The target is a DUF5071 domain-containing protein from Gammaproteobacteria.

Target sequence: MIPLSKHDLDSVEKLSAASDSEVIAILPDLFKWFEDCNWPVFPAICKRISKLQTGHQTEIKNVLLGQDVILKCNVVGHLFPLMDLAQVLQYRSLLQSLVDNASLEDFTEGLIDYVEIQLSRIAKNT

Starting binder sequence: GFEIFLEFAVKEARPGKDENGEDVIELLLENEETGEEREVVIPLQQFLKWGAEISAQAVSDENSEEEQEMYSKAKDSIVGALKTYKRLLEQ

A model of the two together, with the target as the first chain:
């Protein structure tokens, strides 16, 4: 289930049949693949993680509180749109903080655009 | 406030420092309707804050689609300026 390379589609195909608890157990390894959304394995990993109703908070918070703008863009821009709104709501305060403390790189990499889309989604449905 | 970026587009941007050594962005602005140009110097942190505020307006459901497009255009101009700023700073 953990890919050996960015092209290891056979390993990620097994994720669709894995239980939530099996996915949660390897979640830190799966998040390593968020470094580049263009990698062939990324869409399947992102889709599988998006279905989790629990167990995602530690890894997502680690990304959003960390220093890697590309990881943040892939989480907020590609993962959050696939997640149920109830799951995204848990991150409202972190999303607002990303806007309030936006760096030069947060703008130039497009993170703020992604964050504002999710904040607007939250506002329209609450 | 940020309203100048609703009337003027950013045509040029470059990094600079103020008298205290703090980062500023130096802009050449143009009013697309009149052709009027202005040169302005803005503290970088203030420019980033205005960018965030305009971005929020561009996706706000409290604004009409027409207003959202106006803010989106201003946001694109600001992001373009920040990309130019970053490129020149790294030279």
């Amino acid at each position: 289930m953990i890919p050996l390379s960015k092209h290891d589609l056979d390993s990620v195909e097994k994720l669709s049949a894995a239980s939530d608890s099996e996915v949660i157990a390897i979640l830190p390894d799966l998040f390593k693949w968020f470094e580049d959304c263009n990698w062939p394995v990324f869409p399947a990993i992102c889709k599988r993680i998006s279905k989790l109703q629990t167990g995602h908070q530690t890894e997502i918070k680690n990304v959003l509180l960390g220093q890697d703008v590309i990881l943040k863009c892939n989480v907020v821009g590609h993962l959050f749109p696939l997640m149920d709104l109830a799951q995204v709501l848990q991150y409202r305060s972190l999303l607002q903080s990303l806007v309030d403390n936006a760096s030069l790189e947060d703008f130039t990499e497009g993170l703020i655009d992604y964050v504002e889309i999710q904040l607007s989604r939250i506002a329209k449905n609450t | 406030g940020f309203e100048i970026f609703l009337e003027f587009a950013v045509k040029e941007a470059r990094p600079g420092k103020d008298e205290n050594g703090e980062d500023v962005i130096e802009l050449l602005l143009e009013n697309e309707e009149t052709g009027e140009e202005r040169e302005v110097v803005i503290p970088l942190q203030q420019f980033l804050k205005w960018g965030a505020e305009i971005s929020a307006q561009a996706v706000s459901d409290e604004n009409s689609e027409e207003e959202q497009e106006m803010y989106s255009k201003a946001k694109d101009s600001i992001v373009g300026a920040l990309k130019t700023y970053k490129r020149l700073l790294e030279q």

All structures and binding effects described here are computed predictions, not experimental measurements.

## Mutant 1: G51A and A52K

With the starting binder as the baseline, G51A and A52K together raise predicted affinity. Both sit in the binder's second helix. A51 adds a methyl group against the target's F107, which glycine only grazed, while K52 reaches target N101, A102 and F107. Binder S72 also gains a hydrogen bond to target E116, though L48 and Y85 lose contacts. Neither substitution can take sole credit, and both enter the parent sequence, the best design so far.

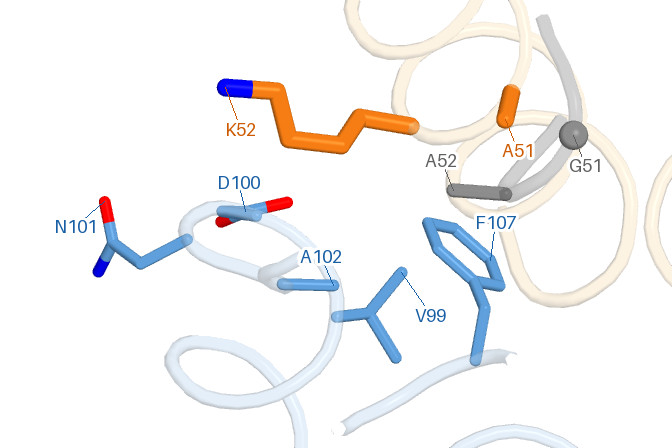
G51A and A52K near target V99, A102 and F107, with old side chains gray, new ones orange and target residues blue. In every panel, a dashed line is a polar contact in that particular model; the text follows the consensus of the predictions, so the two can differ.

## Mutant 2: A51G and S55M

All told, the A51G/S55M variant is predicted to bind far more weakly than the parent sequence. M55 reaches the target's F107 and I112, but G51 largely lets go of F107 and the binder shifts. Glycine's missing methyl group and poor helix propensity may outweigh anything methionine adds.

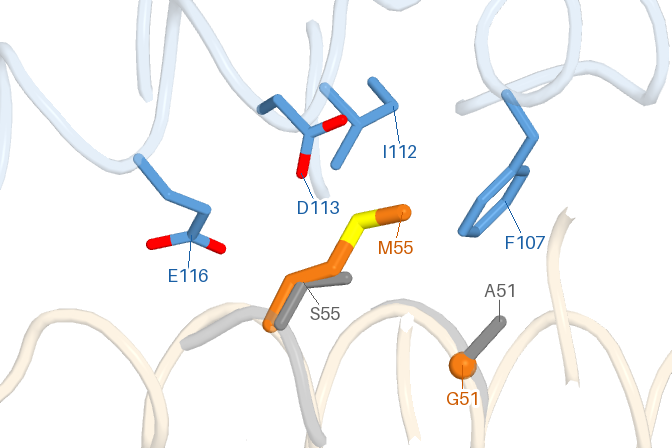
S55M and A51G near target F107 and I112, with the old binder overlaid on the new pose.

## Mutant 3: L48K and S55I

The L48K/S55I variant gains predicted affinity. In a shifted pose, I55 lies against target F107, I112, D113 and E116, filling space where serine made only glancing contact. K48 keeps leucine's contact with target L104, adds F107 and hydrogen-bonds to the backbone of A102 in a target loop. Lysine suits such an edge, with a greasy stem and a polar tip. Binder D61 also gains a salt bridge to target K124. Both substitutions carry forward.

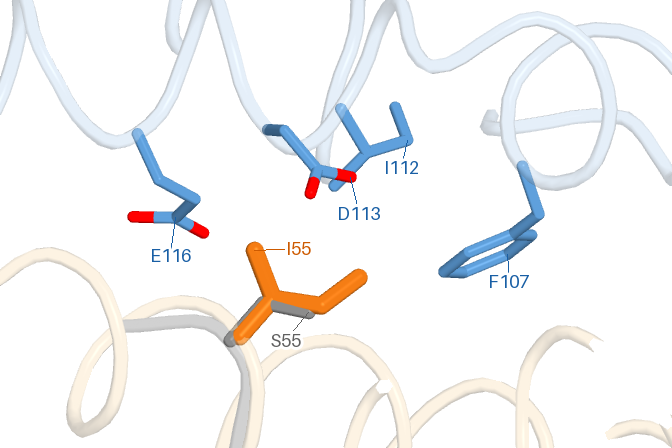
S55I among target F107, I112, D113 and E116, with the old binder overlaid on the new pose.

## Mutant 4: L44M and K48V

Carrying L44M and K48V, the binder roughly matches the parent sequence in predicted binding. M44 brushes the target's L104 just as leucine did. V48 keeps the contact with target F107 but loses L104 and the A102 hydrogen bond, suggesting that this bond is dispensable. Neither substitution is kept.

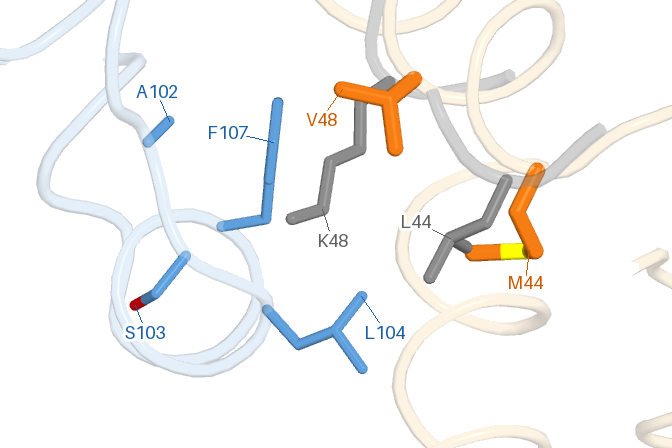
K48V and L44M near target A102, L104 and F107.

## Mutant 5: K52Y and K75Y

Against the parent sequence, K52Y and K75Y sharply lower predicted affinity. The lysines formed salt bridges to target D100 and D113, respectively; the tyrosines instead hydrogen-bond to E116 and D113. Meanwhile, binder I55 loses target F107 and I112. The bulky rings may disturb that central fit.

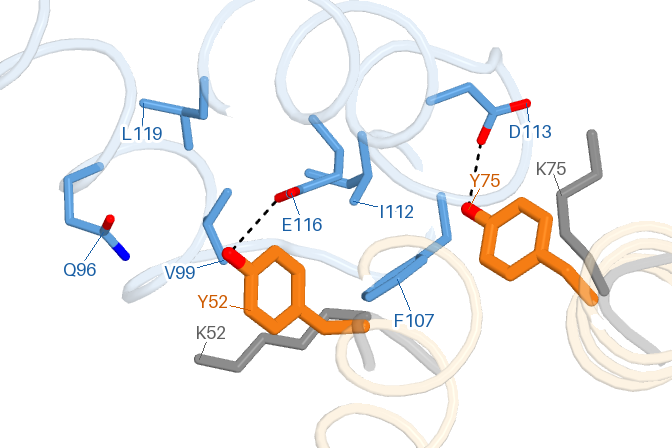
K52Y and K75Y near target V99, D113 and E116.

## Mutant 6: K52F

Overall, the K52F variant is expected to bind more weakly. Phenylalanine keeps the target's V99 but trades F107 and the D100 salt bridge for I112 and E116, while binder I55 loses E116. As with tyrosine, a ring at 52 seems to intrude on the surface that I55 uses.

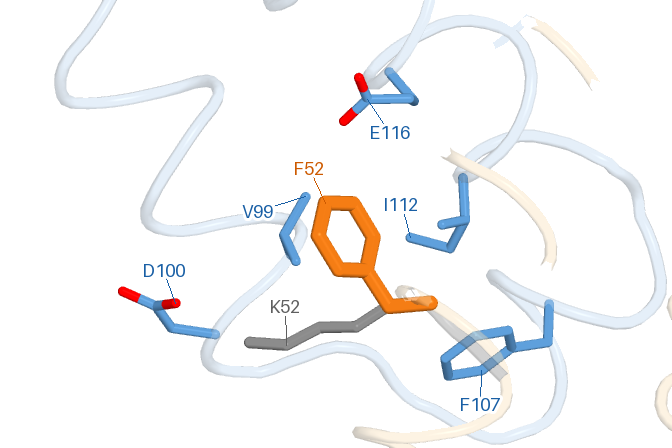
K52F near target V99, D100, I112 and E116.

## Mutant 7: L44N and V79A

The L44N/V79A variant loses much of its predicted affinity, and no reliable bound arrangement emerges. L44 only skimmed target L104, and V79, in the binder's third helix, only skimmed F107 and T108. Such light contacts do not explain the drop; these hydrophobic residues may instead support the binder's fold.

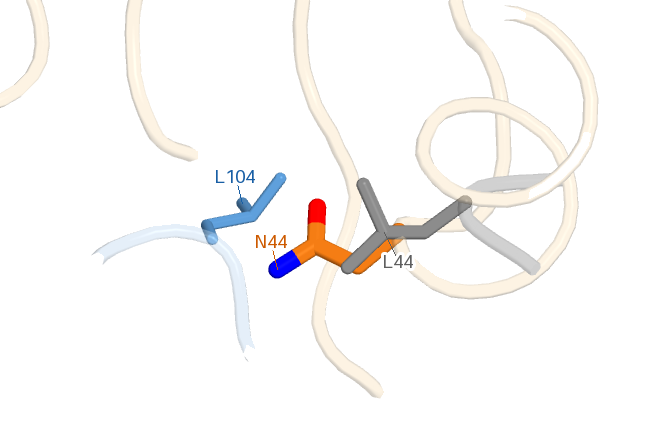
L44N with target L104.

## Mutant 8: L44N and L82A

With L44N and L82A, the binder falls far behind the parent sequence in modelled binding, again with an uncertain placement. L82 rested against the target's F107, and alanine probably cannot reach as far. Since L44N appears in the previous mutant too, it could account for both drops.

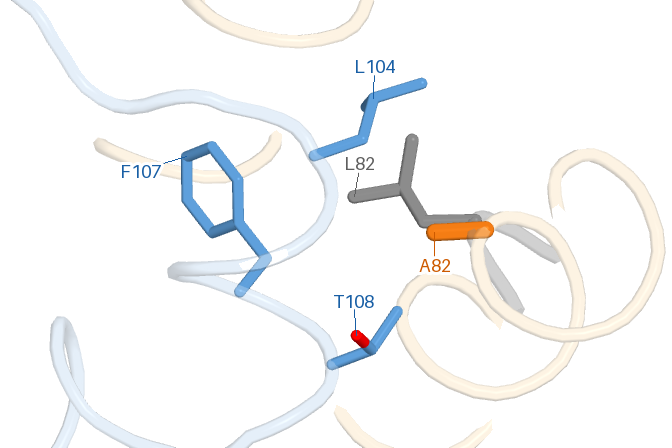
L82A near target L104, F107 and T108.

## Mutant 9: I55N and K86Y

Relative to the parent sequence, I55N and K86Y greatly reduce predicted affinity. The binder docks differently. Y86 leaves lysine's site by target L104 and E105 and takes over the patch I55 occupied, hydrogen-bonding to D113, while N55 ends up at L104. Polar asparagine plausibly cannot hold the original arrangement, though the tyrosine may also draw the binder away.

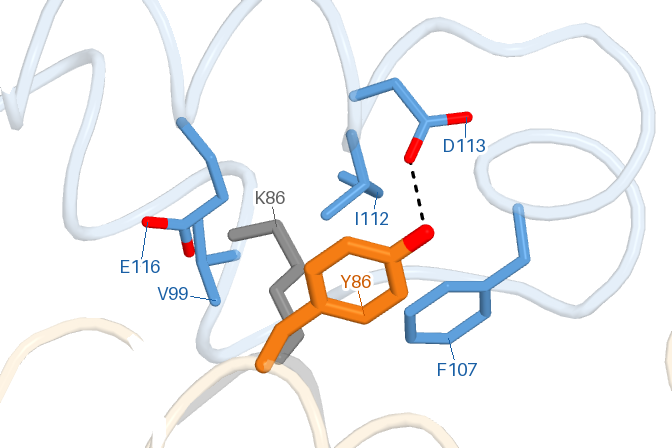
K86Y near target F107, I112, D113 and E116, with the old binder overlaid on the new pose.

## Mutant 10: K52R and K75S

On balance, the K52R/K75S variant is predicted to bind about as well as the parent sequence. R52 preserves lysine's contacts, including the salt bridge to target D100, and adds a hydrogen bond to the V99 backbone. S75 gives up the salt bridge to target D113. Either that bridge matters little or arginine compensates. Neither substitution is retained.

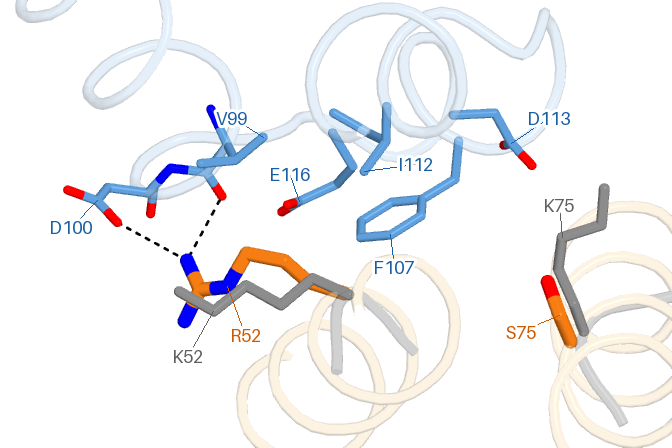
K52R and K75S near target V99, D100 and D113.

## Mutant 11: E62R

The E62R variant keeps essentially the same predicted affinity. Neither side chain at this binder loop position makes lasting contact with the target, which probably explains why reversing the charge matters so little. E62 stays.

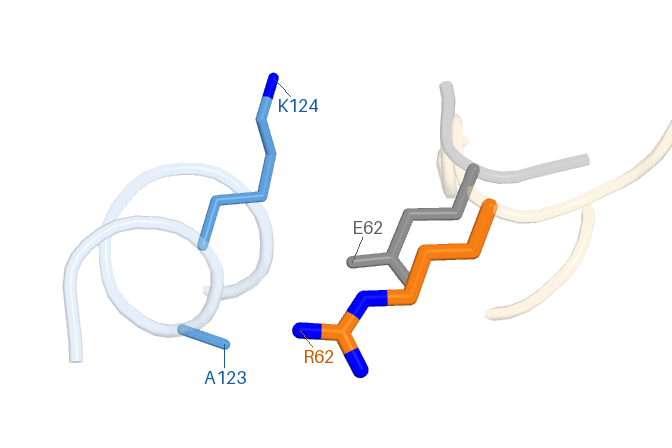
E62R with target A123 and K124.

## Mutant 12: L82V and K83F

Bearing L82V and K83F, the binder is predicted to underperform the parent sequence by a wide margin. The shorter V82 leaves the target's F107 for L104 and T108, while F83 touches T108 as lysine did. Losing leucine's reach to F107 would fit the L82A result too, but neither mutant isolates position 82.

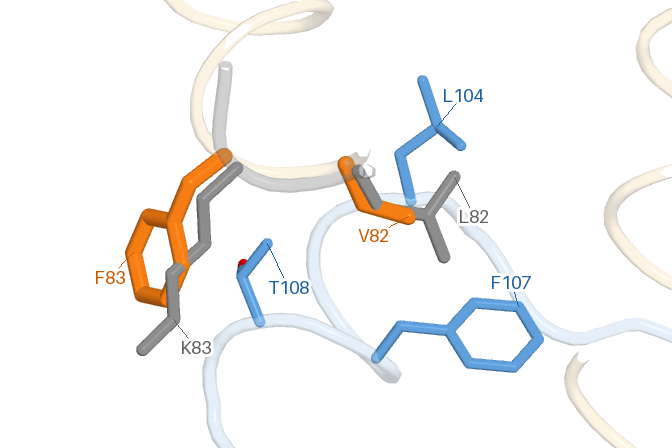
L82V and K83F near target L104, F107 and T108.

## Mutant 13: A51W

Compared with the parent sequence, A51W steeply lowers predicted affinity. Tryptophan still meets the target's F107, but binder L82 loses that residue, and Y85 and K86 lose target L104. New contacts elsewhere do not compensate. The large ring seems to wedge the third helix away from a spot where alanine fits.

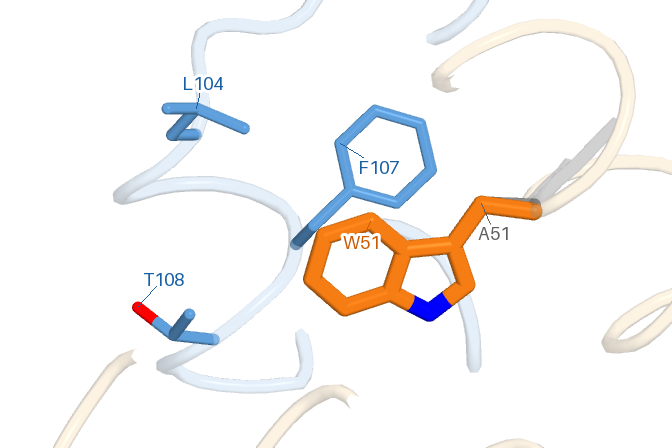
A51W near target L104, F107 and T108.

## Mutant 14: I55L

The I55L variant, all told, is expected to bind much more weakly. Leucine keeps target I112 and D113 but loses F107 and E116, and binder K48 slips off target L104. The two side chains are isomers, so shape is the likely cause: isoleucine branches closer to the backbone, apparently where this site needs filling.

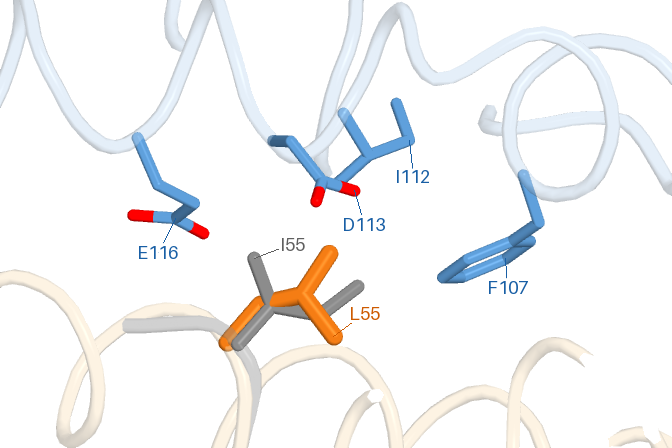
I55L among target F107, I112, D113 and E116.

## Mutant 15: I55G

The I55G variant suffers a large loss of predicted affinity, and its position on the target becomes uncertain. Glycine removes the side chain that spanned target F107, I112, D113 and E116, and may loosen the binder's helix as well.

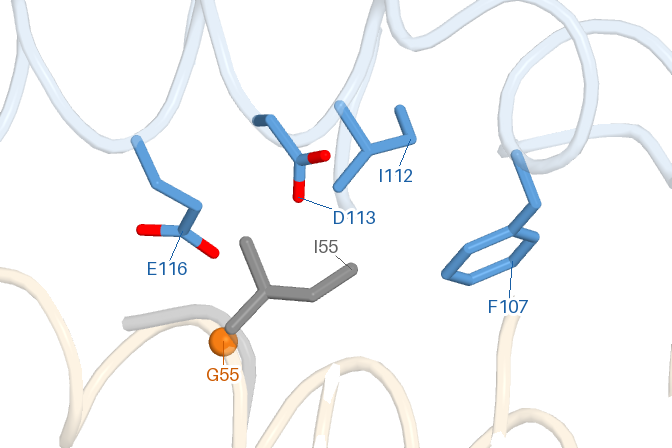
I55G near target F107, I112, D113 and E116.

## Mutant 16: A51V and I55R

With A51V and I55R, the binder trails the parent sequence badly in computed binding and settles into no dependable pose. Valine adds bulk where alanine met the target's F107. Arginine might seem suited to target D113 and E116, but it also brings charge to hydrophobic F107 and I112. Either substitution could be responsible.

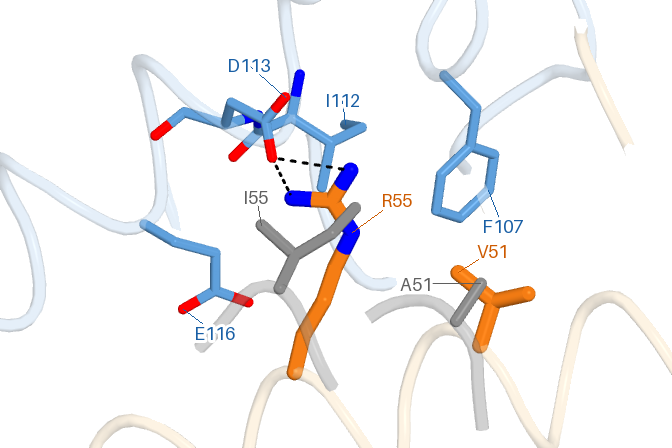
I55R and A51V near target F107, I112, D113 and E116.

## Mutant 17: L89V

Taking the parent sequence as the baseline, L89V leaves predicted affinity about level. L89, near the binder's C-terminus, only brushed the target's L104, and valine makes no persistent contact. Binder K48 also loses L104, apparently at little cost. L89 stays.

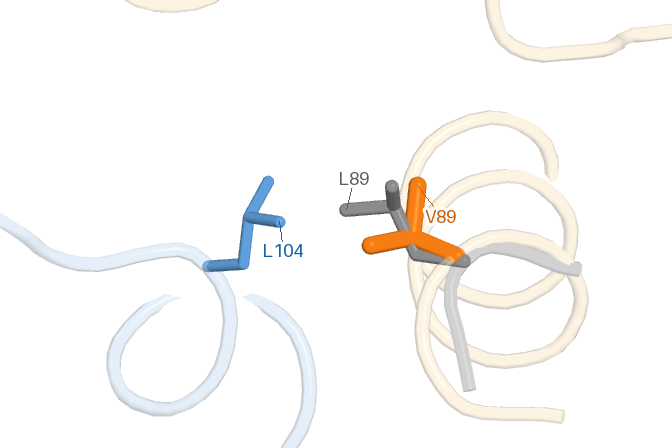
L89V with target L104.

## Mutant 18: K52A

Altogether, the K52A variant is predicted to bind more strongly. Alanine retains the target's F107 while giving up V99 and the D100 salt bridge, so the contacts alone do not explain the gain. Alanine favors helices and avoids immobilizing a long side chain, which may be worth more than an exposed ion pair. This return to the starting residue joins the parent sequence, and hints that G51A drove the first mutant's gain.

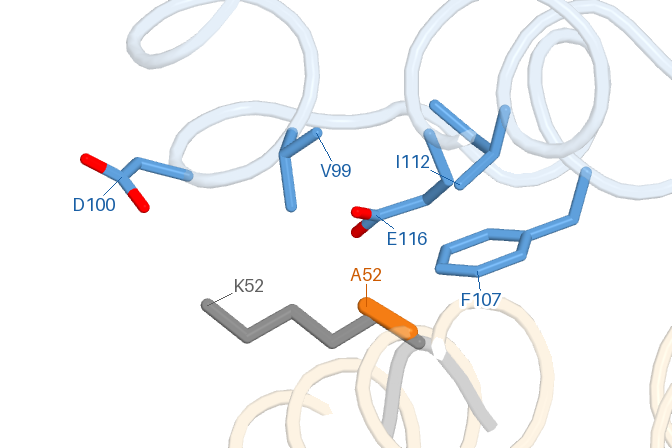
K52A near target V99, D100 and F107.

## Mutant 19: V59S and Y85R

The V59S/Y85R variant sheds much of its predicted affinity and docks differently. V59 lay against target E116 and I117, and Y85 against L104; neither replacement holds a steady contact. Making both ends of the interface more polar probably removes useful hydrophobic cover, though the two effects cannot be separated.

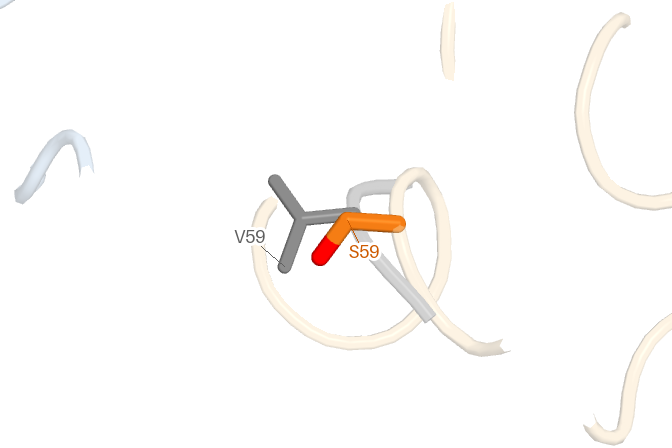
V59S, with the old binder overlaid on the new pose and no target residue close enough to show.

## What this target wants

The best design overall is mutant 18, which differs from the start by L48K, G51A and S55I. It has a confidently modelled interface and far better predicted binding than the starting binder.

Final sequence: GFEIFLEFAVKEARPGKDENGEDVIELLLENEETGEEREVVIPLQQFKKWAAEIIAQAVSDENSEEEQEMYSKAKDSIVGALKTYKRLLEQ

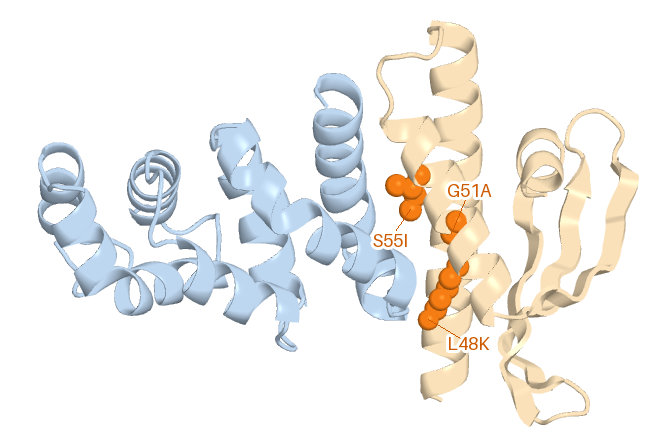
The final complex, with the target pale blue, the binder pale orange and side chains that differ from the start as orange spheres.

The predictions favor a close fit around the target's F107, which binder K48, A51, A52, I55 and L82 all contact. The clearest preference is isoleucine at 55, where even leucine is costly. Beside it, alanine is favored at both 51 and 52. Position 52 tolerates lysine or arginine, but aromatic rings fare poorly at either position.

Paired substitutions suggest, less firmly, keeping leucine at binder position 82, valine at 59 against target E116 and I117, tyrosine at 85 against target L104, and hydrophobic residues at 44 and 79. Position 48 appears to accept lysine or valine, and 62 and 89 tolerate the changes tried.

Salt bridges from binder D61 to target K124 and from K75 to D113 remain, but charge pairing alone is a poor guide here. The predictions favor preserving the central shape, and avoiding glycine, polar side chains or extra bulk at 51 and 55.